# A two-helix minibinder on a Chloracidobacterium polyketide cyclase family protein

The surface covered by the binder was built mostly from helices, with a stretch of largely nonpolar side chains bordered by loops and polar residues. It belonged to a Chloracidobacterium protein of the polyketide cyclase / dehydrase and lipid transport family.

Target sequence: MNIVDVLEGQITIRARPETIFPYLVEPMLLPLWSPTEARVARVGRKKHGVGARLRVEFVAHGLDPVEYEIICQEATRLVSRFTGTMSGEDIWTLTPDDRRTKVHNRMVFHQPEDFLTLVGWKTVGRMIAERDVRNKMPLLKRAVEEQWRPAGA

Starting binder, 65 residues: MDKEKELEEVIKEFKEAYNELLRIAKSFKENGASKEDKEKFDKLVKALQELFEKIEKLVEEIRKR

This is the structural model for those sequences.
Amino acid sequence: MNIVDVLEGQITIRARPETIFPYLVEPMLLPLWSPTEARVARVGRKKHGVGARLRVEFVAHGLDPVEYEIICQEATRLVSRFTGTMSGEDIWTLTPDDRRTKVHNRMVFHQPEDFLTLVGWKTVGRMIAERDVRNKMPLLKRAVEEQWRPAGA
Amino acid sequence: MDKEKELEEVIKEFKEAYNELLRIAKSFKENGASKEDKEKFDKLVKALQELFEKIEKLVEEIRKR
Repeated sequence: MNIVDVLEGQITIRARPETIFPYLVEPMLLPLWSPTEARVARVGRKKHGVGARLRVEFVAHGLDPVEYEIICQEATRLVSRFTGTMSGEDIWTLTPDDRRTKVHNRMVFHQPEDFLTLVGWKTVGRMIAERDVRNKMPLLKRAVEEQWRPAGA
Repeated sequence: MDKEKELEEVIKEFKEAYNELLRIAKSFKENGASKEDKEKFDKLVKALQELFEKIEKLVEEIRKR
């Protein structure tokens, strides 16, 4: 499987890994730190752990929904396979240091076989993904550290 | 001015431009590229980037409220 791009982000959050981890896997917590509006739902019967699947719809794009499947879940490491317009692996590593945790995300994008998919990626999609990776990290930090509350709720 | 309505309108404009970009790209592959179509393609790429930046700004403004 050829790789077309790798995108990374990192931030330090004033929380322990067990406080951060639910924000990475729970459908109702994931939208709290999405840079653009996203709808998240579980797919299938597996609710937790390896094999659990989520469907993510990004309202701001004309792109198909993305499905994530957890393929590795440990106390401080989460690896998911994603499929959709682009496919690849989404890798989270949490490194605790006293009362803080270094949170690292690595997104590996596989080379698409479809010509139009590759054109969309090279012109617009990569830019969107780069901004999402950059912008989601401070949003995740804020959501975890400030105990997110919906605007006007 | 209703920011949520403005956001919906910009998202729609983005999706329409993106679909047109892909239509032109398909025509390039099947029929070859005219100078006019290539210029339209480049203009759409720039427009899509600007529209996405506007979407990001509107989302941020709504989130801060």

Every structure and every change in binding described here came from computation, and none was measured. Each mutant was made from the best design up to that point, called the parent, and all mutations were in the binder.

In the starting model, binder helix 1 ran from target A60 toward target F115 and L116. Helix 2 returned along target V119, T123, M127 and R131, ending beside the target loop at S34.

## The edges and middle of the two-helix face

I11→V left computed binding about where it was. Binder I11, in helix 1, had rested against target A60, whereas valine, one carbon smaller, only grazed A60 and H61. Binder E56 also lost its packing against target R131 and its hydrogen bond to N135. These contacts seemed to matter little, and the parent was kept.

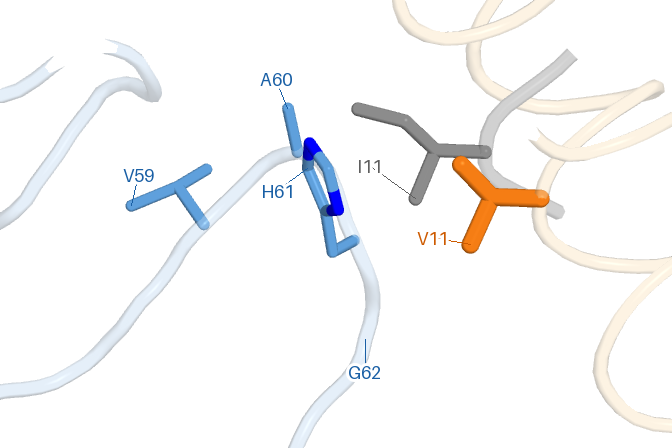
I11→V beside target V59, A60, H61 and G62, with the old side chain gray, the new one orange and target residues blue. Dashes in these pictures mark polar contacts in a single prediction; some don't hold up in repeat predictions, and the text doesn't count them.

The combination K15→L, E53→K, E56→Q and R63→F was strongly disfavored by the calculation. The mutant could not be placed reliably on the target. In the parent, binder E53 and E56 formed salt bridges with target R131, while binder K15 and R63 hydrogen-bonded to the target backbone at V59 and S34. The mutations removed the groups responsible and put a positive charge near R131, any of which might have contributed.

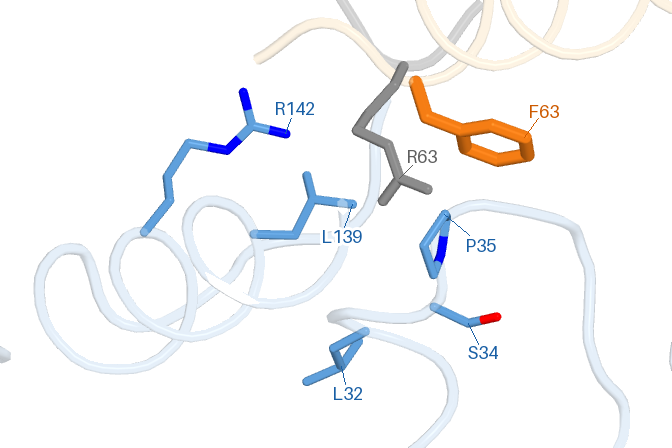
R63→F near target S34, P35, L139 and R142, with the mutant overlaid on the parent's pose.

With Y18→V, L22→M, F52→Y and E56→Y, computed binding went down. Binder Y18 had lain against target L63 and G120, but valine made no lasting contact. Elsewhere there were gains: binder M22 settled on target G120, and binder Y52 hydrogen-bonded to target D132. Binder Y56 gave up the salt bridge to target R131 and lay against P35 and N135. The losses may have outweighed these additions, though no single mutation could be blamed.

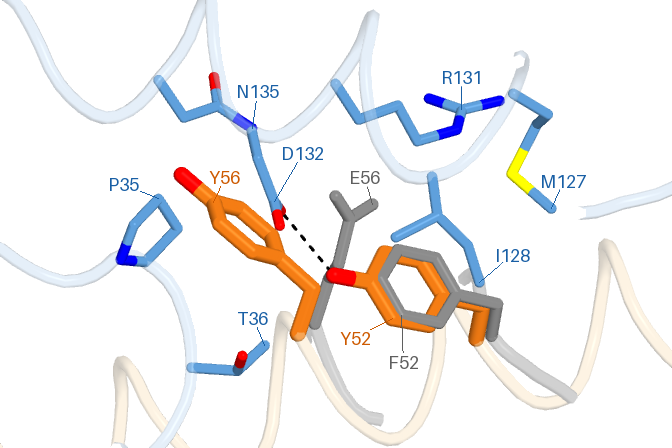
F52→Y and E56→Y among target P35, T36, M127, R131, D132 and N135.

The mutant carrying I11→V, F14→Y, Y18→Q and K26→N was a much poorer predicted binder. Binder Y14 kept target V124 but lost H61, binder Q18 found no steady partner, and binder N26 only brushed target L116. Since I11→V alone had been neutral, the cost probably involved the other mutations, two of which made the aromatic face of helix 1 more polar.

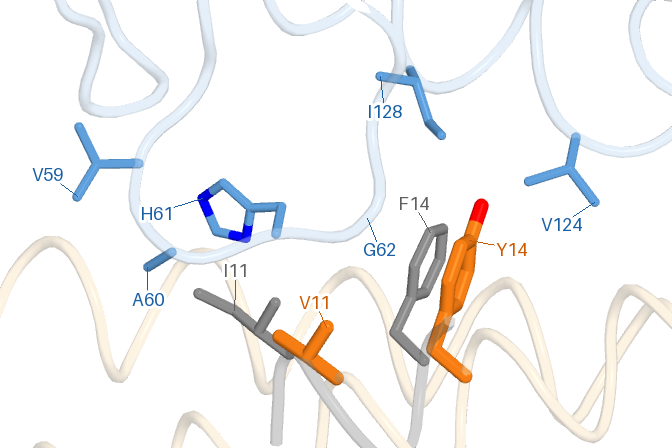
F14→Y and I11→V beside target A60, H61, V124 and I128.

## Around target V119 and M127

A25→M had a large negative predicted effect. Binder A25, in helix 1, had sat directly against target V119, and the methionine mutant gave no dependable complex. Alanine lets helices approach closely, so the likely explanation was a lack of room for a longer side chain.

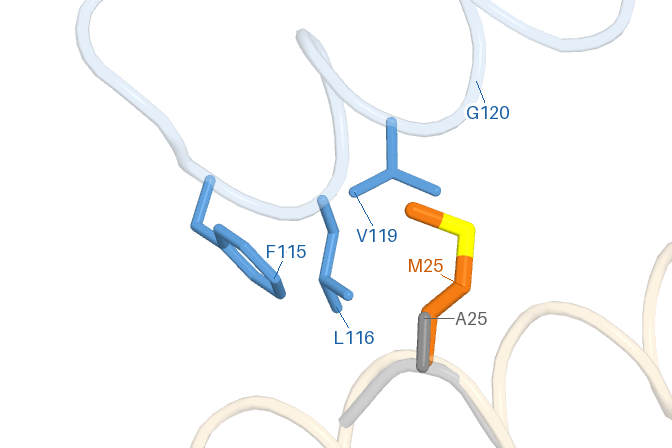
A25→M superimposed on the parent's pose, near target F115, L116, V119 and G120.

F52→W was predicted to improve binding. Binder F52, in helix 2, had contacted target T36, M127, I128 and R131. Tryptophan let go of R131, kept the others and reached target A60 and H61. Its larger ring system appeared to bridge the two sides of the site better, even though binder E56 lost its hydrogen bond to target N135. This mutant became the parent.

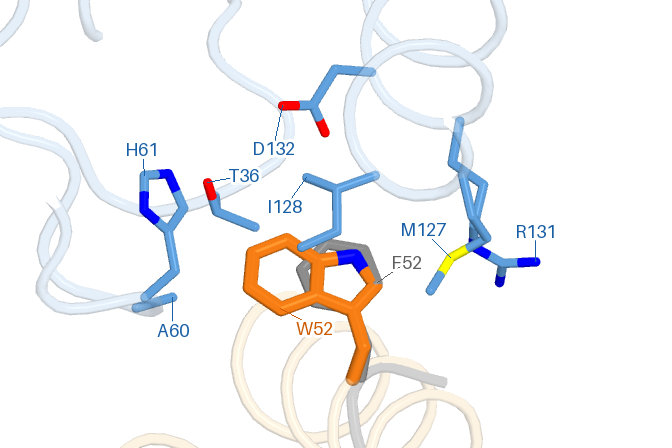
F52→W among target T36, A60, H61, M127, I128 and R131.

I24→V made no appreciable difference to computed binding. Neither side chain at this helix 1 position made a sustained contact with the target, which fitted the result. Binder R63 gained a hydrogen bond to the backbone of target P35, far from the mutation, but the parent stayed as it was.

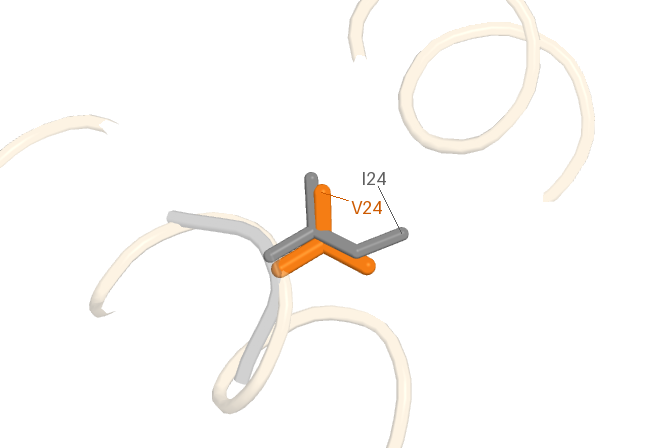
I24→V, with no target residue near enough to be drawn.

## Opposite target G120, T123 and V124

Computed binding fell sharply with F14→W, L21→A, F41→W and R63→V. In the parent, binder F14 met target V124, binder F41 covered target V119 and T123, and binder L21 lay at the fringe of that patch. No trustworthy arrangement emerged for the mutant. Crowding by the tryptophans, a gap left by alanine and loss of the arginine's hydrogen bond were all plausible causes.

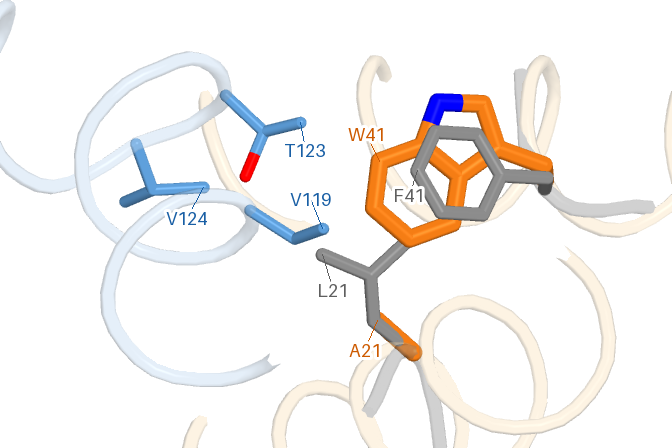
F41→W and L21→A near target V119, T123 and V124, shown in the parent's pose.

Y18→N was predicted to impair binding. The tyrosine's contacts with target L63 and G120 disappeared, and asparagine formed no stable replacement. Binder Q49 gained a hydrogen bond to the backbone of target T123, while binder R63 came away from target L139. As with valine and glutamine earlier, a smaller side chain at position 18 seemed unable to cover the surface reached by a ring.

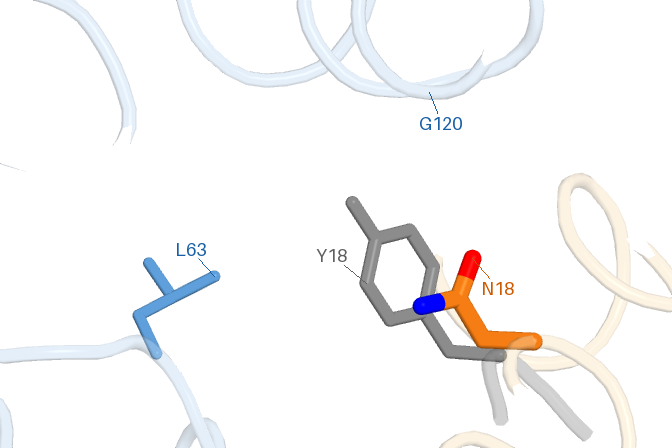
Y18→N beside target L63 and G120.

Together, F14→Y, Y18→I, L48→K and R63→M gave a far poorer predicted binder. Its position on the target was uncertain, leaving only the parent's contacts to reason from. Binder L48 had rested on target V124, where lysine would bring a charge into nonpolar surroundings. That could have been costly, but the ring at binder position 18 and the hydrogen-bonding group of binder R63 were gone too.

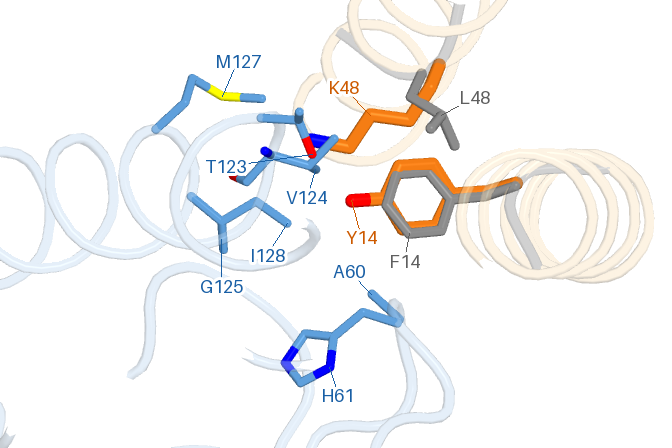
F14→Y and L48→K overlaid on the parent's pose, near target H61, T123, V124 and M127.

The set Y18→F, S27→K, Q49→V and E53→N was favored by the calculation. Binder F18 kept a ring against target G120 and exchanged L63 for V124. Glycine has no side chain, so it leaves a shallow spot on a helix that can suit a flat ring. Binder V49 offered target M127 a nonpolar partner in place of glutamine, and binder N53 hydrogen-bonded to target R131, which E53 had scarcely reached in this parent. Binder position 27 stayed out of contact.

Binder L21 also closed onto target T123, and binder R63 added a hydrogen bond to the backbone of target P35. The gain could not be assigned to any one mutation, and all four joined W52 in the new parent.

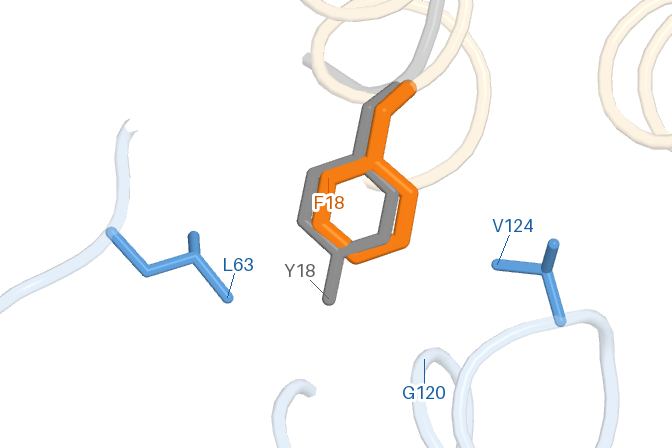
Y18→F beside target L63, G120 and V124.

## Near the turn between the binder helices

F41→I sent computed binding steeply down. Binder F41, early in helix 2, had spanned target V119 and T123, and no convincing complex was found with isoleucine. Being nonpolar was evidently not enough, perhaps because a shorter, branched side chain could not cover both residues. Tryptophan had also appeared here in a disfavored mutant, although alongside other changes.

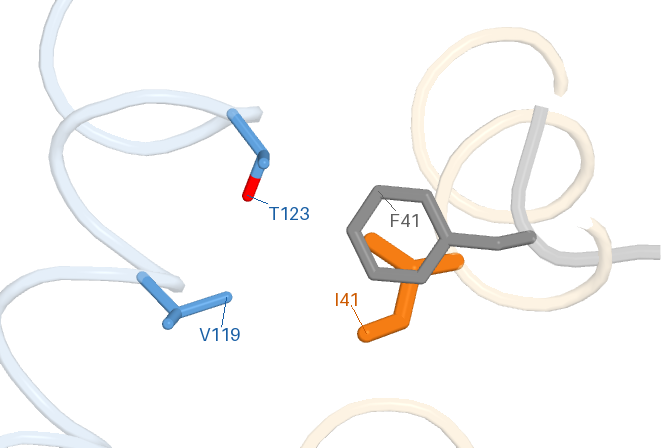
F41→I beside target V119 and T123.

A25→Q was predicted to impair binding severely. The close contact between binder A25 and target V119 gave way to an unresolved binding mode. Polar glutamine and nonpolar methionine had now behaved alike, which pointed to size as the problem.

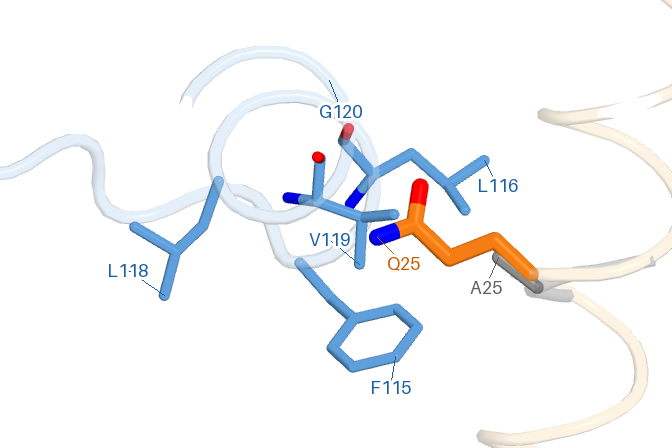
A25→Q placed in the parent's pose, near target F115, L116, L118, V119 and G120.

## Along helix 1 and the ends of the interface

For F14→D, F18→Q, A25→R and E56→D, the predicted effect was strongly negative. The model could not settle on a placement. Polar groups replaced the ring of binder F18 on target G120 and V124 and that of binder F14, which was only lightly engaged. Arginine brought bulk next to target V119, and aspartate shortened the side chain paired with target R131. The earlier single mutants made binder positions 18 and 25 reasonable suspects.

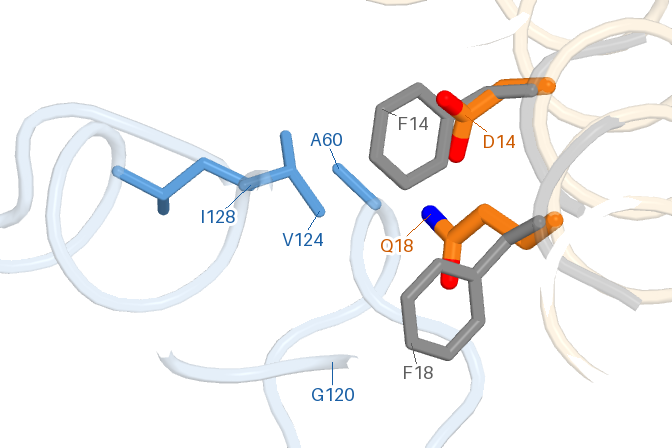
F18→Q and F14→D superimposed on the parent's pose, near target A60, G120, V124 and I128.

I11→F was about neutral in the calculation. Phenylalanine kept the contact with target A60 and added L63, but binder W52 lost target T36, A60 and H61. The two rings may have competed for the same region, with gain and loss cancelling. The parent retained I11.

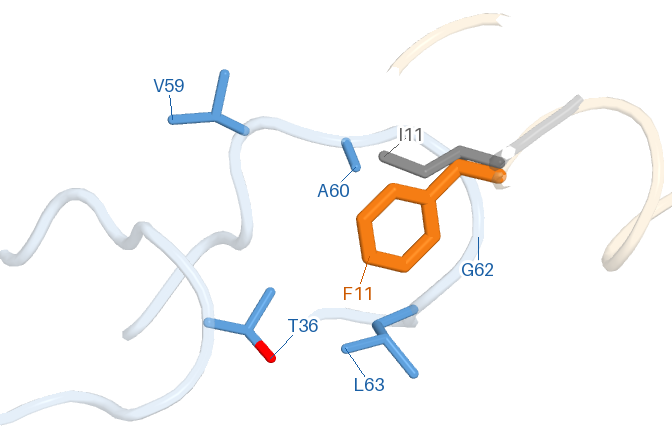
I11→F among target T36, V59, A60, G62 and L63.

After K26→Q, computed binding was essentially unchanged. Binder K26 had leaned on target L116, whereas glutamine only skimmed F115 and L116, and binder I11 picked up a contact with target V59. The lysine's packing at this edge therefore seemed dispensable. The mutation was not carried forward.

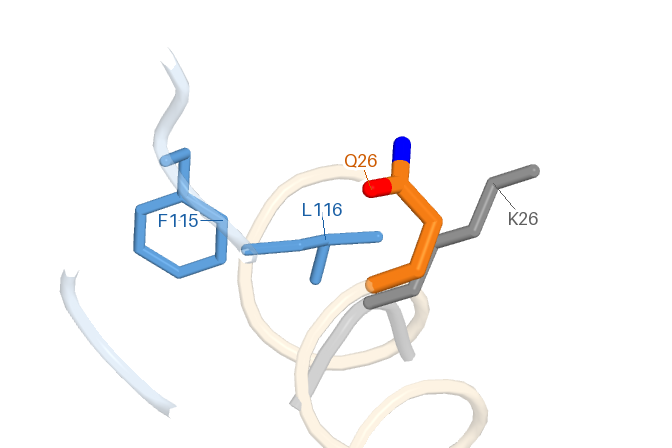
K26→Q beside target F115 and L116.

The calculation heavily disfavored the mutant with K15→T, V49→Y, V59→M and R63→Q. Its contacts could not be read with confidence. In the parent, binder K15 lay on target G62 and binder V49 on target M127, while binder V59 just reached target P35. Binder R63 hydrogen-bonded to the backbone of target S34 and P35 and rested on L139. Lost reach at binder positions 15 and 63, or added bulk at 49 and 59, could have been responsible.

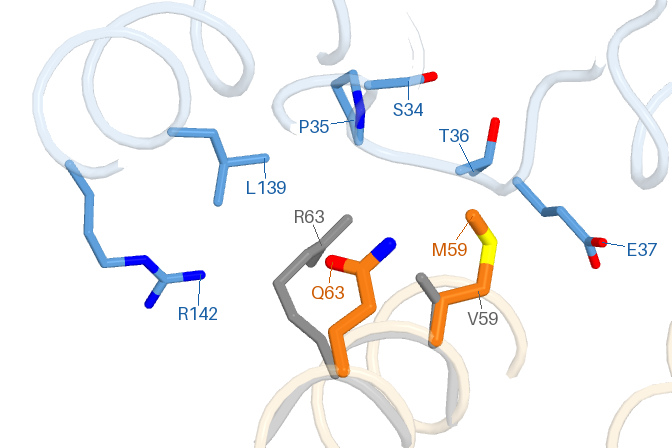
Binder R63→Q and V59→M shown in the parent's pose, near target S34, P35, T36, L139 and R142.

K15→L produced a much poorer predicted binder. No well-defined complex remained, although binder K15 had only been resting against target G62 in the parent. That modest contact did not explain so large an effect. The lysine had hydrogen-bonded to the backbone of target V59 in the starting design, so a long side chain with a polar tip may have suited this edge.

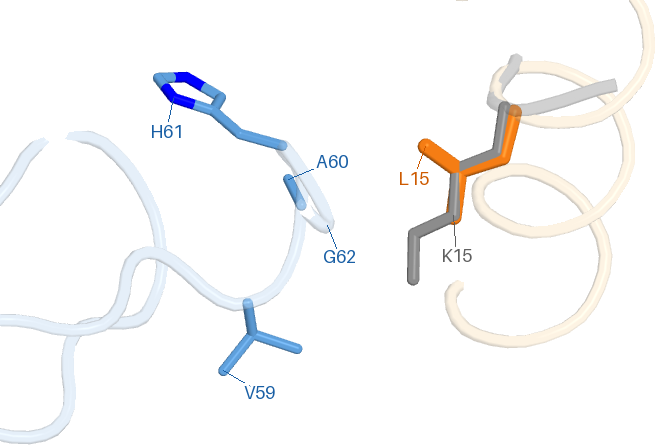
K15→L overlaid on the parent's pose, near target V59, A60, H61 and G62.

## The interface as a whole

The best design carried Y18→F, S27→K, Q49→V, F52→W and E53→N. It was a far better predicted binder than the starting design, and its interface was modelled with confidence.

Final sequence: MDKEKELEEVIKEFKEAFNELLRIAKKFKENGASKEDKEKFDKLVKALVELWNKIEKLVEEIRKR

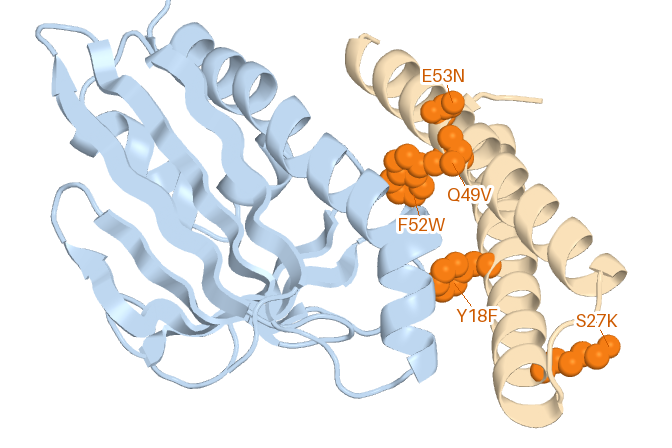
The whole final complex, with the target pale blue, the binder pale orange and side chains that differ from the start as orange spheres.

The predictions favored a nonpolar binder face with aromatic rings in particular places: tryptophan at 52 to link target M127 and I128 with T36, A60 and H61, phenylalanine at 41 over target V119 and T123, and a ring at 18 against target G120. Binder L21, V45, L48 and V49 filled out this face, though none was tested alone. Single mutants also supported a small alanine at binder position 25 and lysine at 15.

At the polar border, the favored design paired binder N53 and E56 with target R131, and binder R63 with the backbone of target S34 and P35. That evidence was less direct, because these positions changed only in combinations. Binder positions 11, 24 and 26 tolerated the single mutations tried. The predictions argued against a long side chain at 25, a smaller nonaromatic one at 18, isoleucine at 41 and leucine at 15, and, more tentatively, against placing a charge in the nonpolar center.